# Reading a minibinder's interface with a UPF0122 protein

The target is the UPF0122 protein B0D78_07250 from Pyramidobacter, or possibly one domain of it.

Target sequence: MSENEVLERRIQLSRLYDLYGPLLTERQRRVYEMHELDDLSLSEIADDLGISRQGVSDQLQRARDRLDEIETLLGHAESFRRIEEEARAICGGENPQQHAAAIVEACAGRTMNHV

Starting design: SESDEIIAIMFRKLLKRYKRIMGAKYKKLKAKVEGEKRKAVEEIKDKAGRRLDEVLELVEDHFKQ

A model of the two together, with the target as the first chain:
């Protein structure tokens, strides 16, 4: 596992949290924010919340798994990135026909690429 | 001009179709969650809808010029 892959994973999780944070439990959100946004260690979070370090680690993993599960169902992080990227290319004067076609694929591509 | 107007119309129709497809996915998600989490699904749906509307406005405003 490269440093680049670790960084990309953390960036992806941040996007998913922006989108889906309301579907996490209150405990999962608090633990995720303390660790990922506030840079607290597992031990510091455990001390602050009055729970075990293993309990903090479990809550973090459950939060990550939940965010991934929701993205599997909805796909907003991937779709919005592509749609927004193509819309900006259209507005930037780049080949609007090609970018319109790319938006069609982004909106339908995860289920209807060959239709 | 004319091809610009066509592209904006296509983009509006595609985003409308995307919202329709996502409606079915939101229904499935709501069936899998309980209680106050259903409200969270509606919040996510509303926020996603507003974000897509902003993208559409960006494209449409571009072609008004």
């Amino acid at each position: 596992m490269s440093e680049n892959e670790v960084l990309e994973r953390r960036i992806q999780l941040s996007r998913l949290y922006d989108l889906y944070g309301p579907l996490l439990t209150e405990r999962q959100r608090r633990v995720y924010e303390m660790h990922e946004l506030d840079d607290l260690s597992l031990s510091e979070i455990a001390d602050d919340l009055g729970i075990s370090r293993q309990g903090v680690s479990d809550q973090l993993q459950r939060a990550r798994d939940r965010l991934d599960e929701i993205e599997t169902l909805l796909g907003h992080a991937e779709s919005f990135r592509r749609i927004e990227e193509e819309a900006r290319a259209i507005c930037g004067g780049e080949n609007p026909q090609q970018h319109a076609a790319a938006i069609v694929e982004a909106c339908a591509g995860r289920t209807m690429n060959h239709v | 001009s004319e091809s610009d107007e066509i592209i904006a119309i296509m983009f509006r129709k595609l985003l409308k179709r995307y919202k329709r497809i996502m409606g079915a996915k939101y229904k499935k998600l709501k069936a899998k969650v309980e209680g106050e989490k259903r409200k969270a699904v509606e919040e996510i749906k509303d926020k996603a809808g507003r974000r897509l509307d902003e993208v559409l406005e960006l494209v449409e405003d571009h072609f008004k010029q």

The binder is a 65-residue pair of helices lying against a mostly helical target surface. Its first helix runs from target Pro96 and Ile103 past His76 to Leu74. Its second returns from target Pro22 and Leu23, across Phe80, to Ala87, Ile90 and Cys91. All structures and binding changes here come from a computer model's assessment of predicted interfaces, not from measurement.

Each round makes replacements in the current lead, the best design so far, and is compared with it.

## 1. Y26L/L58M

Binder Tyr26 rests on target Leu74 and His76 and hydrogen-bonds to the histidine, while Leu58 only grazes target Cys91.

The pair is predicted to strengthen binding and becomes the current lead. Leu26 keeps only the Leu74 contact, but Met58 lies against target Ala87, Arg88 and Cys91. Methionine's longer, flexible chain may cover this patch better, though neither replacement is tested alone.

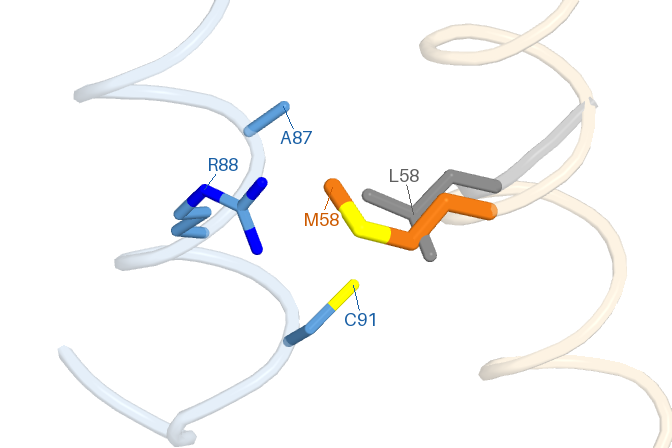
L58M beside target Ala87, Arg88 and Cys91, with the old side chain gray, the new one orange and target residues blue. In every panel, a dashed line is a polar contact in that particular model; the discussion ignores those that don't recur across predictions.

## 2. I6E/L14A

Binder Ile6 has no lasting contact with the target, and Leu14 sits against target Ile103 and Val104.

Predicted affinity is higher, so both replacements are carried forward. Glu6 also stays clear of the target. Ala14 meets target Val104 and Cys107, and binder Met10 gains contact with target Ala100 and Val104. A smaller side chain may let the helix settle closer, while glutamate suits an exposed position; either could contribute.

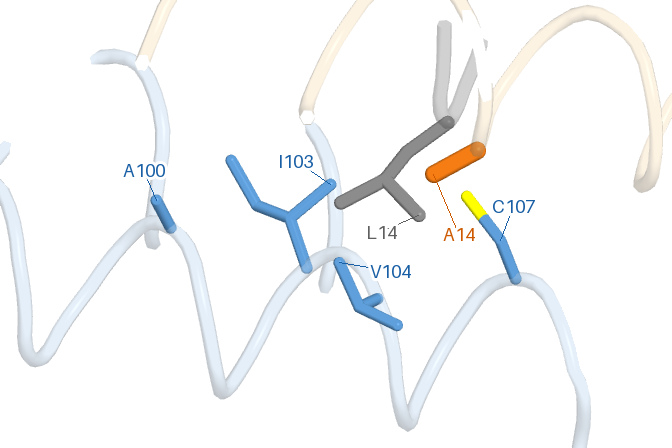
L14A with target Ala100, Ile103, Val104 and Cys107.

## 3. F63L

Binder Phe63, near the chain's end, leans on target Ile90.

Predicted binding is essentially unchanged, and the current lead stays. Leu63 only brushes Ile90, suggesting that the ring's contact adds little.

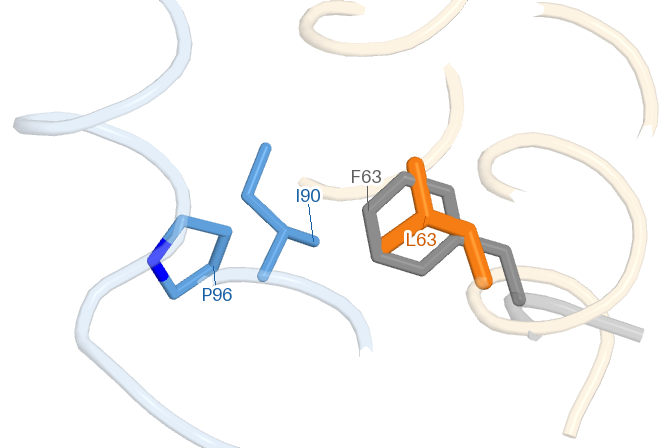
F63L with target Ile90 and Pro96.

## 4. F11L

Binder Phe11 touches target Ile83, Ala87 and Ile103.

This replacement is expected to enhance affinity and joins the current lead. Leu11 nestles against target Ala100 and Ile103, and binder Phe63 now reaches target Pro96. Leucine preserves the nonpolar character and probably fits between the target's helices more comfortably than a rigid ring.

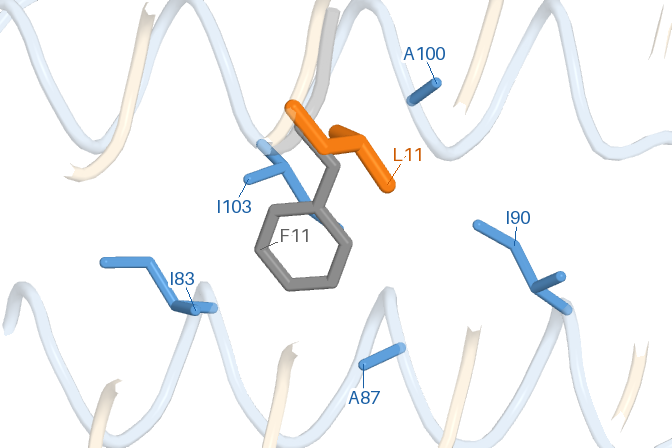
F11L among target Ile83, Ala87, Ile90, Ala100 and Ile103.

## 5. H62Y/F63L

Binder His62 contacts target Ile90 and Cys91 and hydrogen-bonds to the Ile90 backbone. Phe63 covers target Ile90 and Pro96.

The pair is predicted to be tolerated, without gain, and is not kept. Tyr62 retains the packing but not the hydrogen bond, Leu63 makes only glancing contact, and binder Val59 picks up target Ile90. This end of the helix appears adaptable.

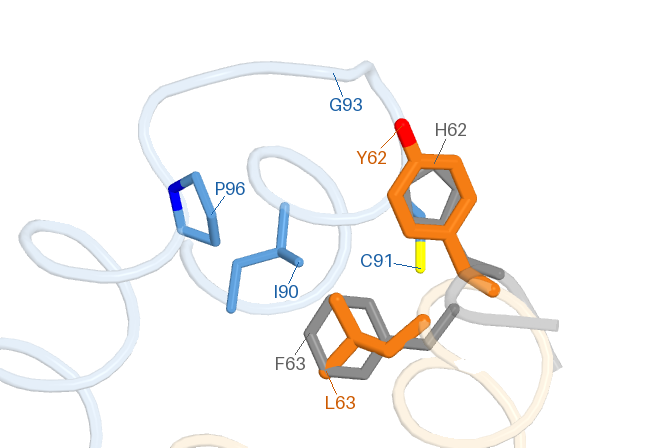
H62Y/F63L near target Ile90, Cys91 and Pro96.

## 6. A40G/V55I

Binder Ala40 sits against target Pro22 and Leu23, and Val55 against target Phe80.

Predicted binding is weaker, so the current lead stands. Gly40 hardly reaches its neighbors, Ile55 shifts to target Ile83 and Glu84, and binder Lys37 comes near the similarly charged target Arg66. Glycine removes a methyl contact and tends to destabilize helices, but this round cannot separate its effect from isoleucine's.

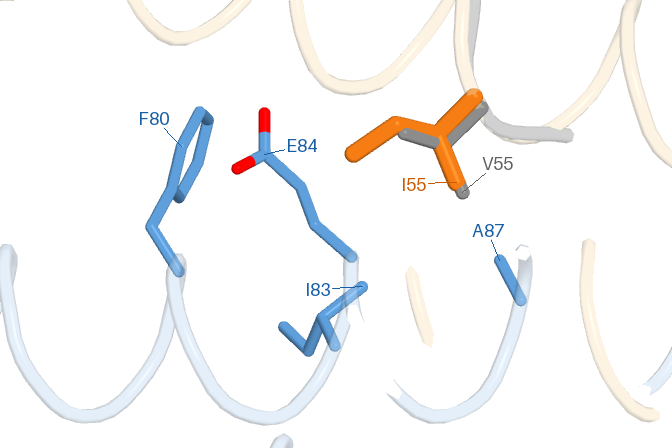
V55I with target Phe80, Ile83, Glu84 and Ala87.

## 7. H62Y

Binder His62, with its packing on target Ile90 and Cys91 and its bond to the Ile90 backbone, is now replaced alone.

Predicted affinity holds steady, and the current lead remains. Tyr62 covers the same residues without the hydrogen bond, so a ring lying on this patch may be enough.

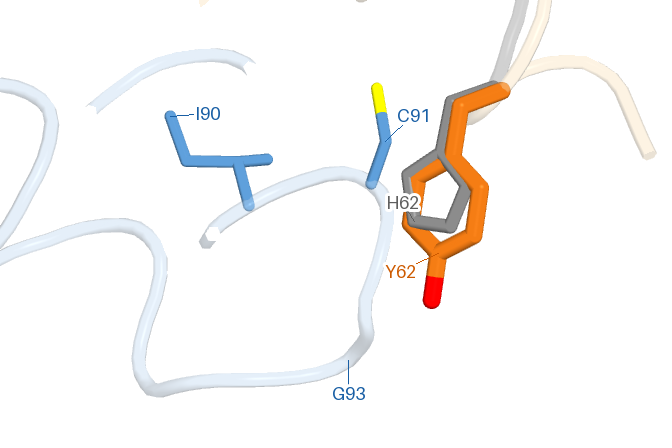
H62Y beside target Ile90 and Cys91.

## 8. L11Y/V59F

Binder Leu11 contacts target Ala100 and Ile103, while Val59 rests on target Ala87.

Together the replacements are expected to reduce affinity, and they are dropped. Tyr11 keeps only Ile103, and Phe59 spreads over target Ala87, Ile90 and Cys91. Binder Leu15 loses target Ile83, and His62 loses its backbone hydrogen bond. The added rings may crowd the interface, although the share of each is unknown.

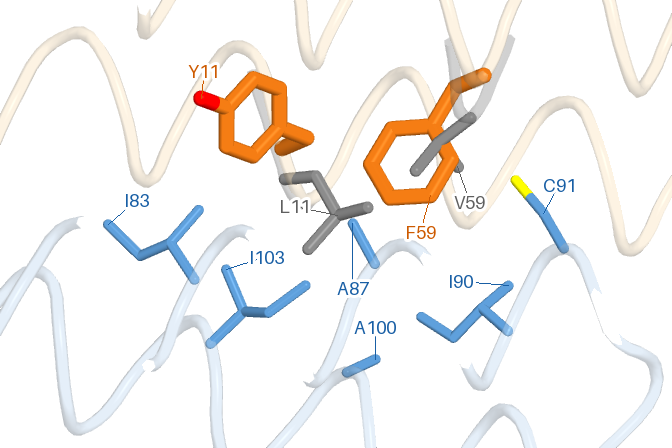
L11Y/V59F with target Ile83, Ala87, Ile90, Cys91, Ala100 and Ile103.

## 9. V55I

Binder Val55, which touches target Phe80, grows by one carbon.

The change is predicted to weaken binding and is rejected. Ile55 keeps Phe80 and adds target Ile83 and Glu84, so the contacts do not readily explain the loss; the space may simply suit valine better. This replacement could also account for the decline in round 6.

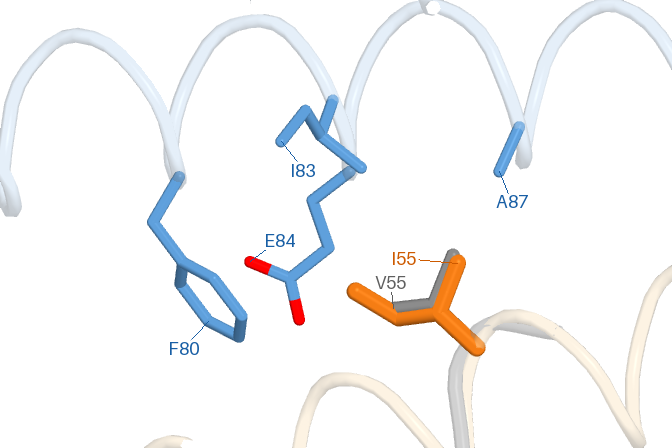
V55I among target Phe80, Ile83, Glu84 and Ala87.

## 10. L52Y

Binder Leu52 lies against target Phe80.

Predicted affinity is lower, leaving the current lead in place. Tyr52 keeps Phe80 and both packs against and hydrogen-bonds to target His76, but binder Tyr18 loses those same interactions with His76. The new tyrosine seems to displace an existing partner, a reminder to check what each new bond costs.

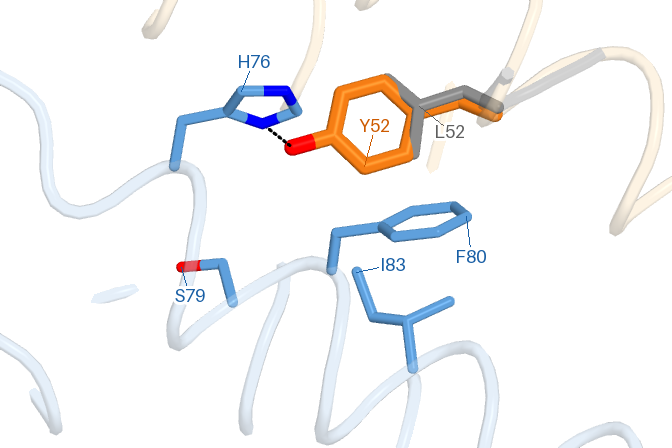
L52Y with target His76, Ser79, Phe80 and Ile83.

## 11. A40E/V59A

Binder Ala40 meets target Pro22 and Leu23, and Val59 meets target Ala87.

The combination is predicted to be severely damaging and is discarded. Glu40 keeps only Pro22, Ala59 merely skims target Cys91, and binder Leu15 loses target Ile83. A charge beside a nonpolar patch and the loss of valine's packing are both plausible causes.

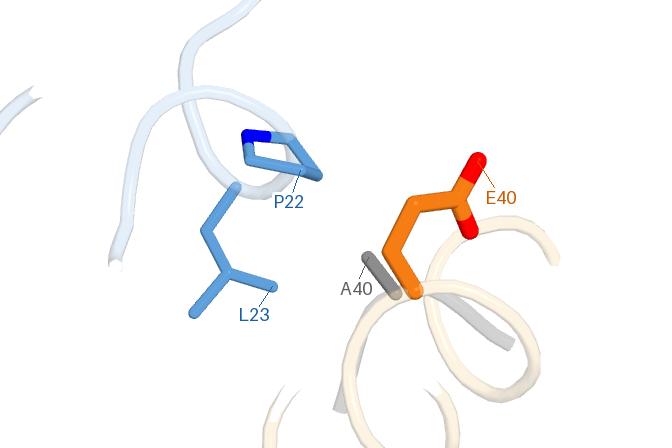
A40E beside target Pro22 and Leu23.

## 12. R17F/A48M

Binder Arg17 lightly touches target Cys107 and Ala108, while Ala48 contacts target His76.

Predicted binding stays about level, and neither replacement is adopted. Phe17 remains at the fringe, and Met48 still contacts His76. The extra nonpolar bulk apparently finds no new surface to cover.

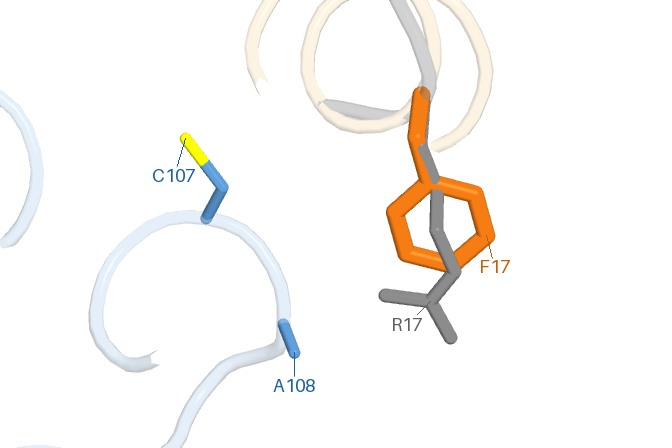
R17F near target Cys107 and Ala108.

## 13. R38K/H62Y

Binder Arg38 makes no sustained target contact. His62 rests on target Ile90 and Cys91, bonded to the Ile90 backbone.

No real change in affinity is predicted, so the current lead continues. Lys38 preserves the charge away from the interface, and Tyr62 packs as it did in round 7.

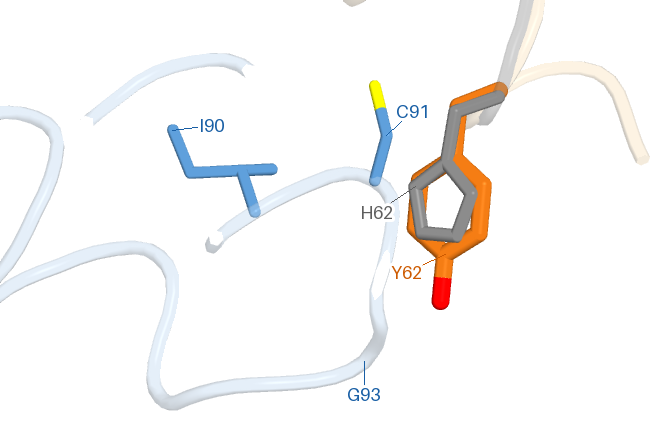
H62Y with target Ile90 and Cys91.

## 14. Y18F/M22R

Binder Tyr18 hydrogen-bonds to target His76 and packs against His76, Ser79 and Cys107. Met22 covers target Leu74 and His76.

These replacements are predicted to weaken binding and are set aside. Phe18, lacking the hydroxyl, leaves His76 and moves toward target Phe80 and Ile83. Arg22 hydrogen-bonds to target Ser79 and the Leu74 backbone, but binder Leu15, Ala48 and Val55 each lose a packing partner. The new bonds may not repay that rearrangement, and either replacement could be responsible.

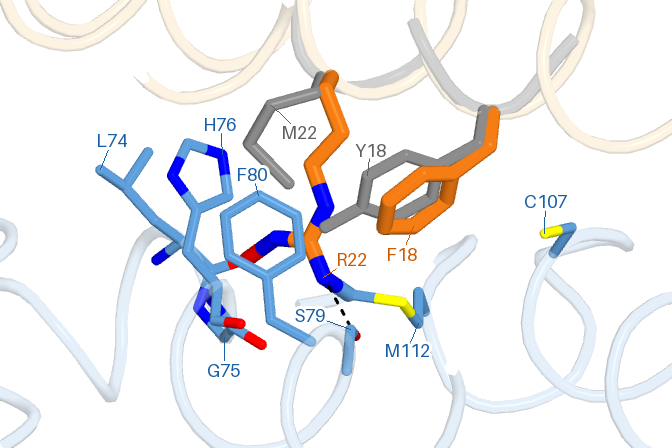
Y18F/M22R around target Leu74, His76, Ser79, Phe80 and Cys107.

## 15. F63L

The replacement from round 3 returns, now in a design where binder Phe63 touches target Pro96 as well as Ile90.

Again it is predicted to be neutral and is not retained. Leu63 grazes both residues, while binder Val59 gains target Ile90 and Leu15 loses target Ile83. The aromatic ring still looks dispensable.

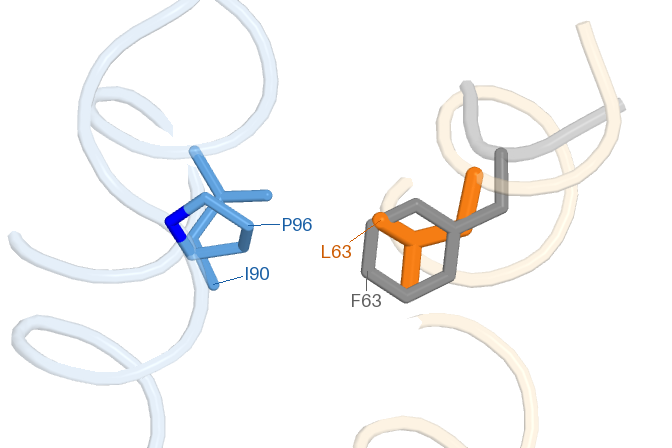
F63L beside target Ile90 and Pro96.

## 16. K47R/R51I

Binder Lys47 and Arg51 both form salt bridges with target Asp18. Lys47 also hydrogen-bonds to that residue's backbone, and Arg51 lies against target Phe80.

Predicted affinity is far lower, and the pair is rejected. Arg47 keeps the backbone bond and touches target Pro22, and Ile51 keeps Phe80, but both salt bridges vanish. Leaving Asp18 without a charged partner is a likely cause, though packing around target His76 and Phe80 also shifts.

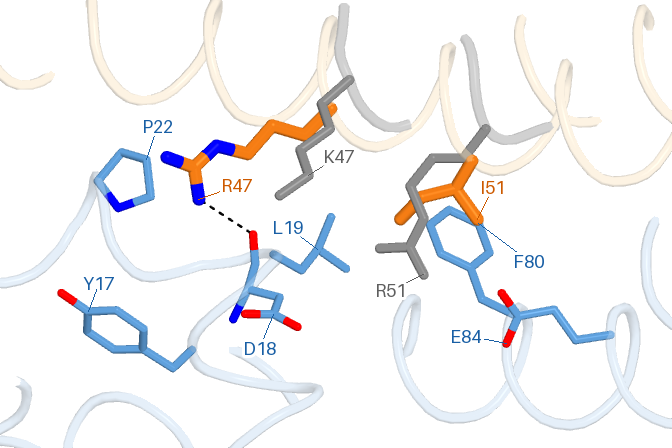
K47R/R51I with target Asp18, Leu19, Pro22 and Phe80.

## 17. R51K

Binder Arg51 pairs with target Asp18 and packs against target Phe80.

Lysine is predicted to be tolerated but no better, so the current lead is unchanged. Lys51 preserves both interactions. Alongside round 16, this suggests that a positive charge on a long chain matters more than arginine itself.

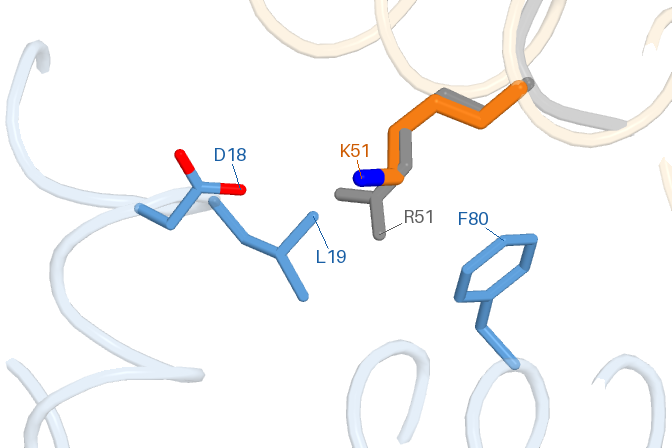
R51K with target Asp18, Leu19 and Phe80.

## 18. R51K/V59A

Binder Arg51 engages target Asp18 and Phe80, and Val59 sits on target Ala87.

The pair is expected to reduce affinity sharply and is not kept. Lys51 maintains its interactions, whereas Ala59 scarcely reaches target Ala87 and Cys91. Since R51K alone is neutral in the model, V59A is the probable cause, presumably by leaving a gap over Ala87. It may explain much of round 11 too.

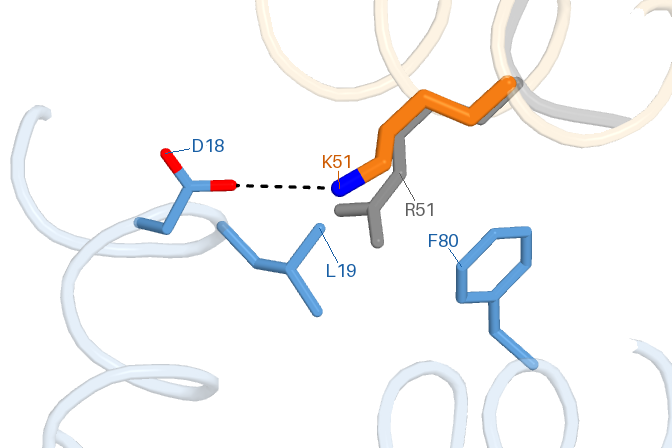
R51K near target Asp18, Leu19 and Phe80.

## The resulting design

The best design is the one from round 4, carrying I6E/F11L/L14A/Y26L/L58M. Its interface is modelled with confidence, and its predicted binding is much stronger than the starting design's.

Final design: SESDEEIAIMLRKALKRYKRIMGAKLKKLKAKVEGEKRKAVEEIKDKAGRRLDEVLEMVEDHFKQ

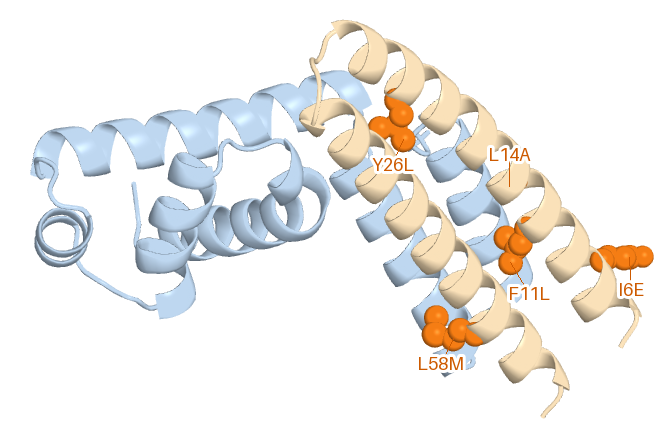
The whole final complex, with the target pale blue, the binder pale orange and side chains that differ from the start as orange spheres.

## What the target asks of a binder

The predictions favor closely sized nonpolar side chains. The clearest cases are leucine at binder position 11 against target Ala100 and Ile103, leucine at 52 and valine at 55 against target Phe80, and valine at 59 over target Ala87. Ala14 and Met58 also suit this surface, although each arrives with a second replacement.

The favored polar arrangement has binder Lys47 and a long, positive side chain at 51 facing target Asp18, with binder Tyr18 bonded to target His76 and Met22 alongside. Binder Ala40 is the safer choice against target Pro22 and Leu23. Much of this evidence comes from paired replacements.

Binder positions 17, 38, 48, 62 and 63 accept the alternatives tried without predicted gain. The predictions argue against shrinking Val59, enlarging Val55, crowding positions 11 and 59 with rings, placing a competing tyrosine at 52, or giving up the salt bridges to target Asp18.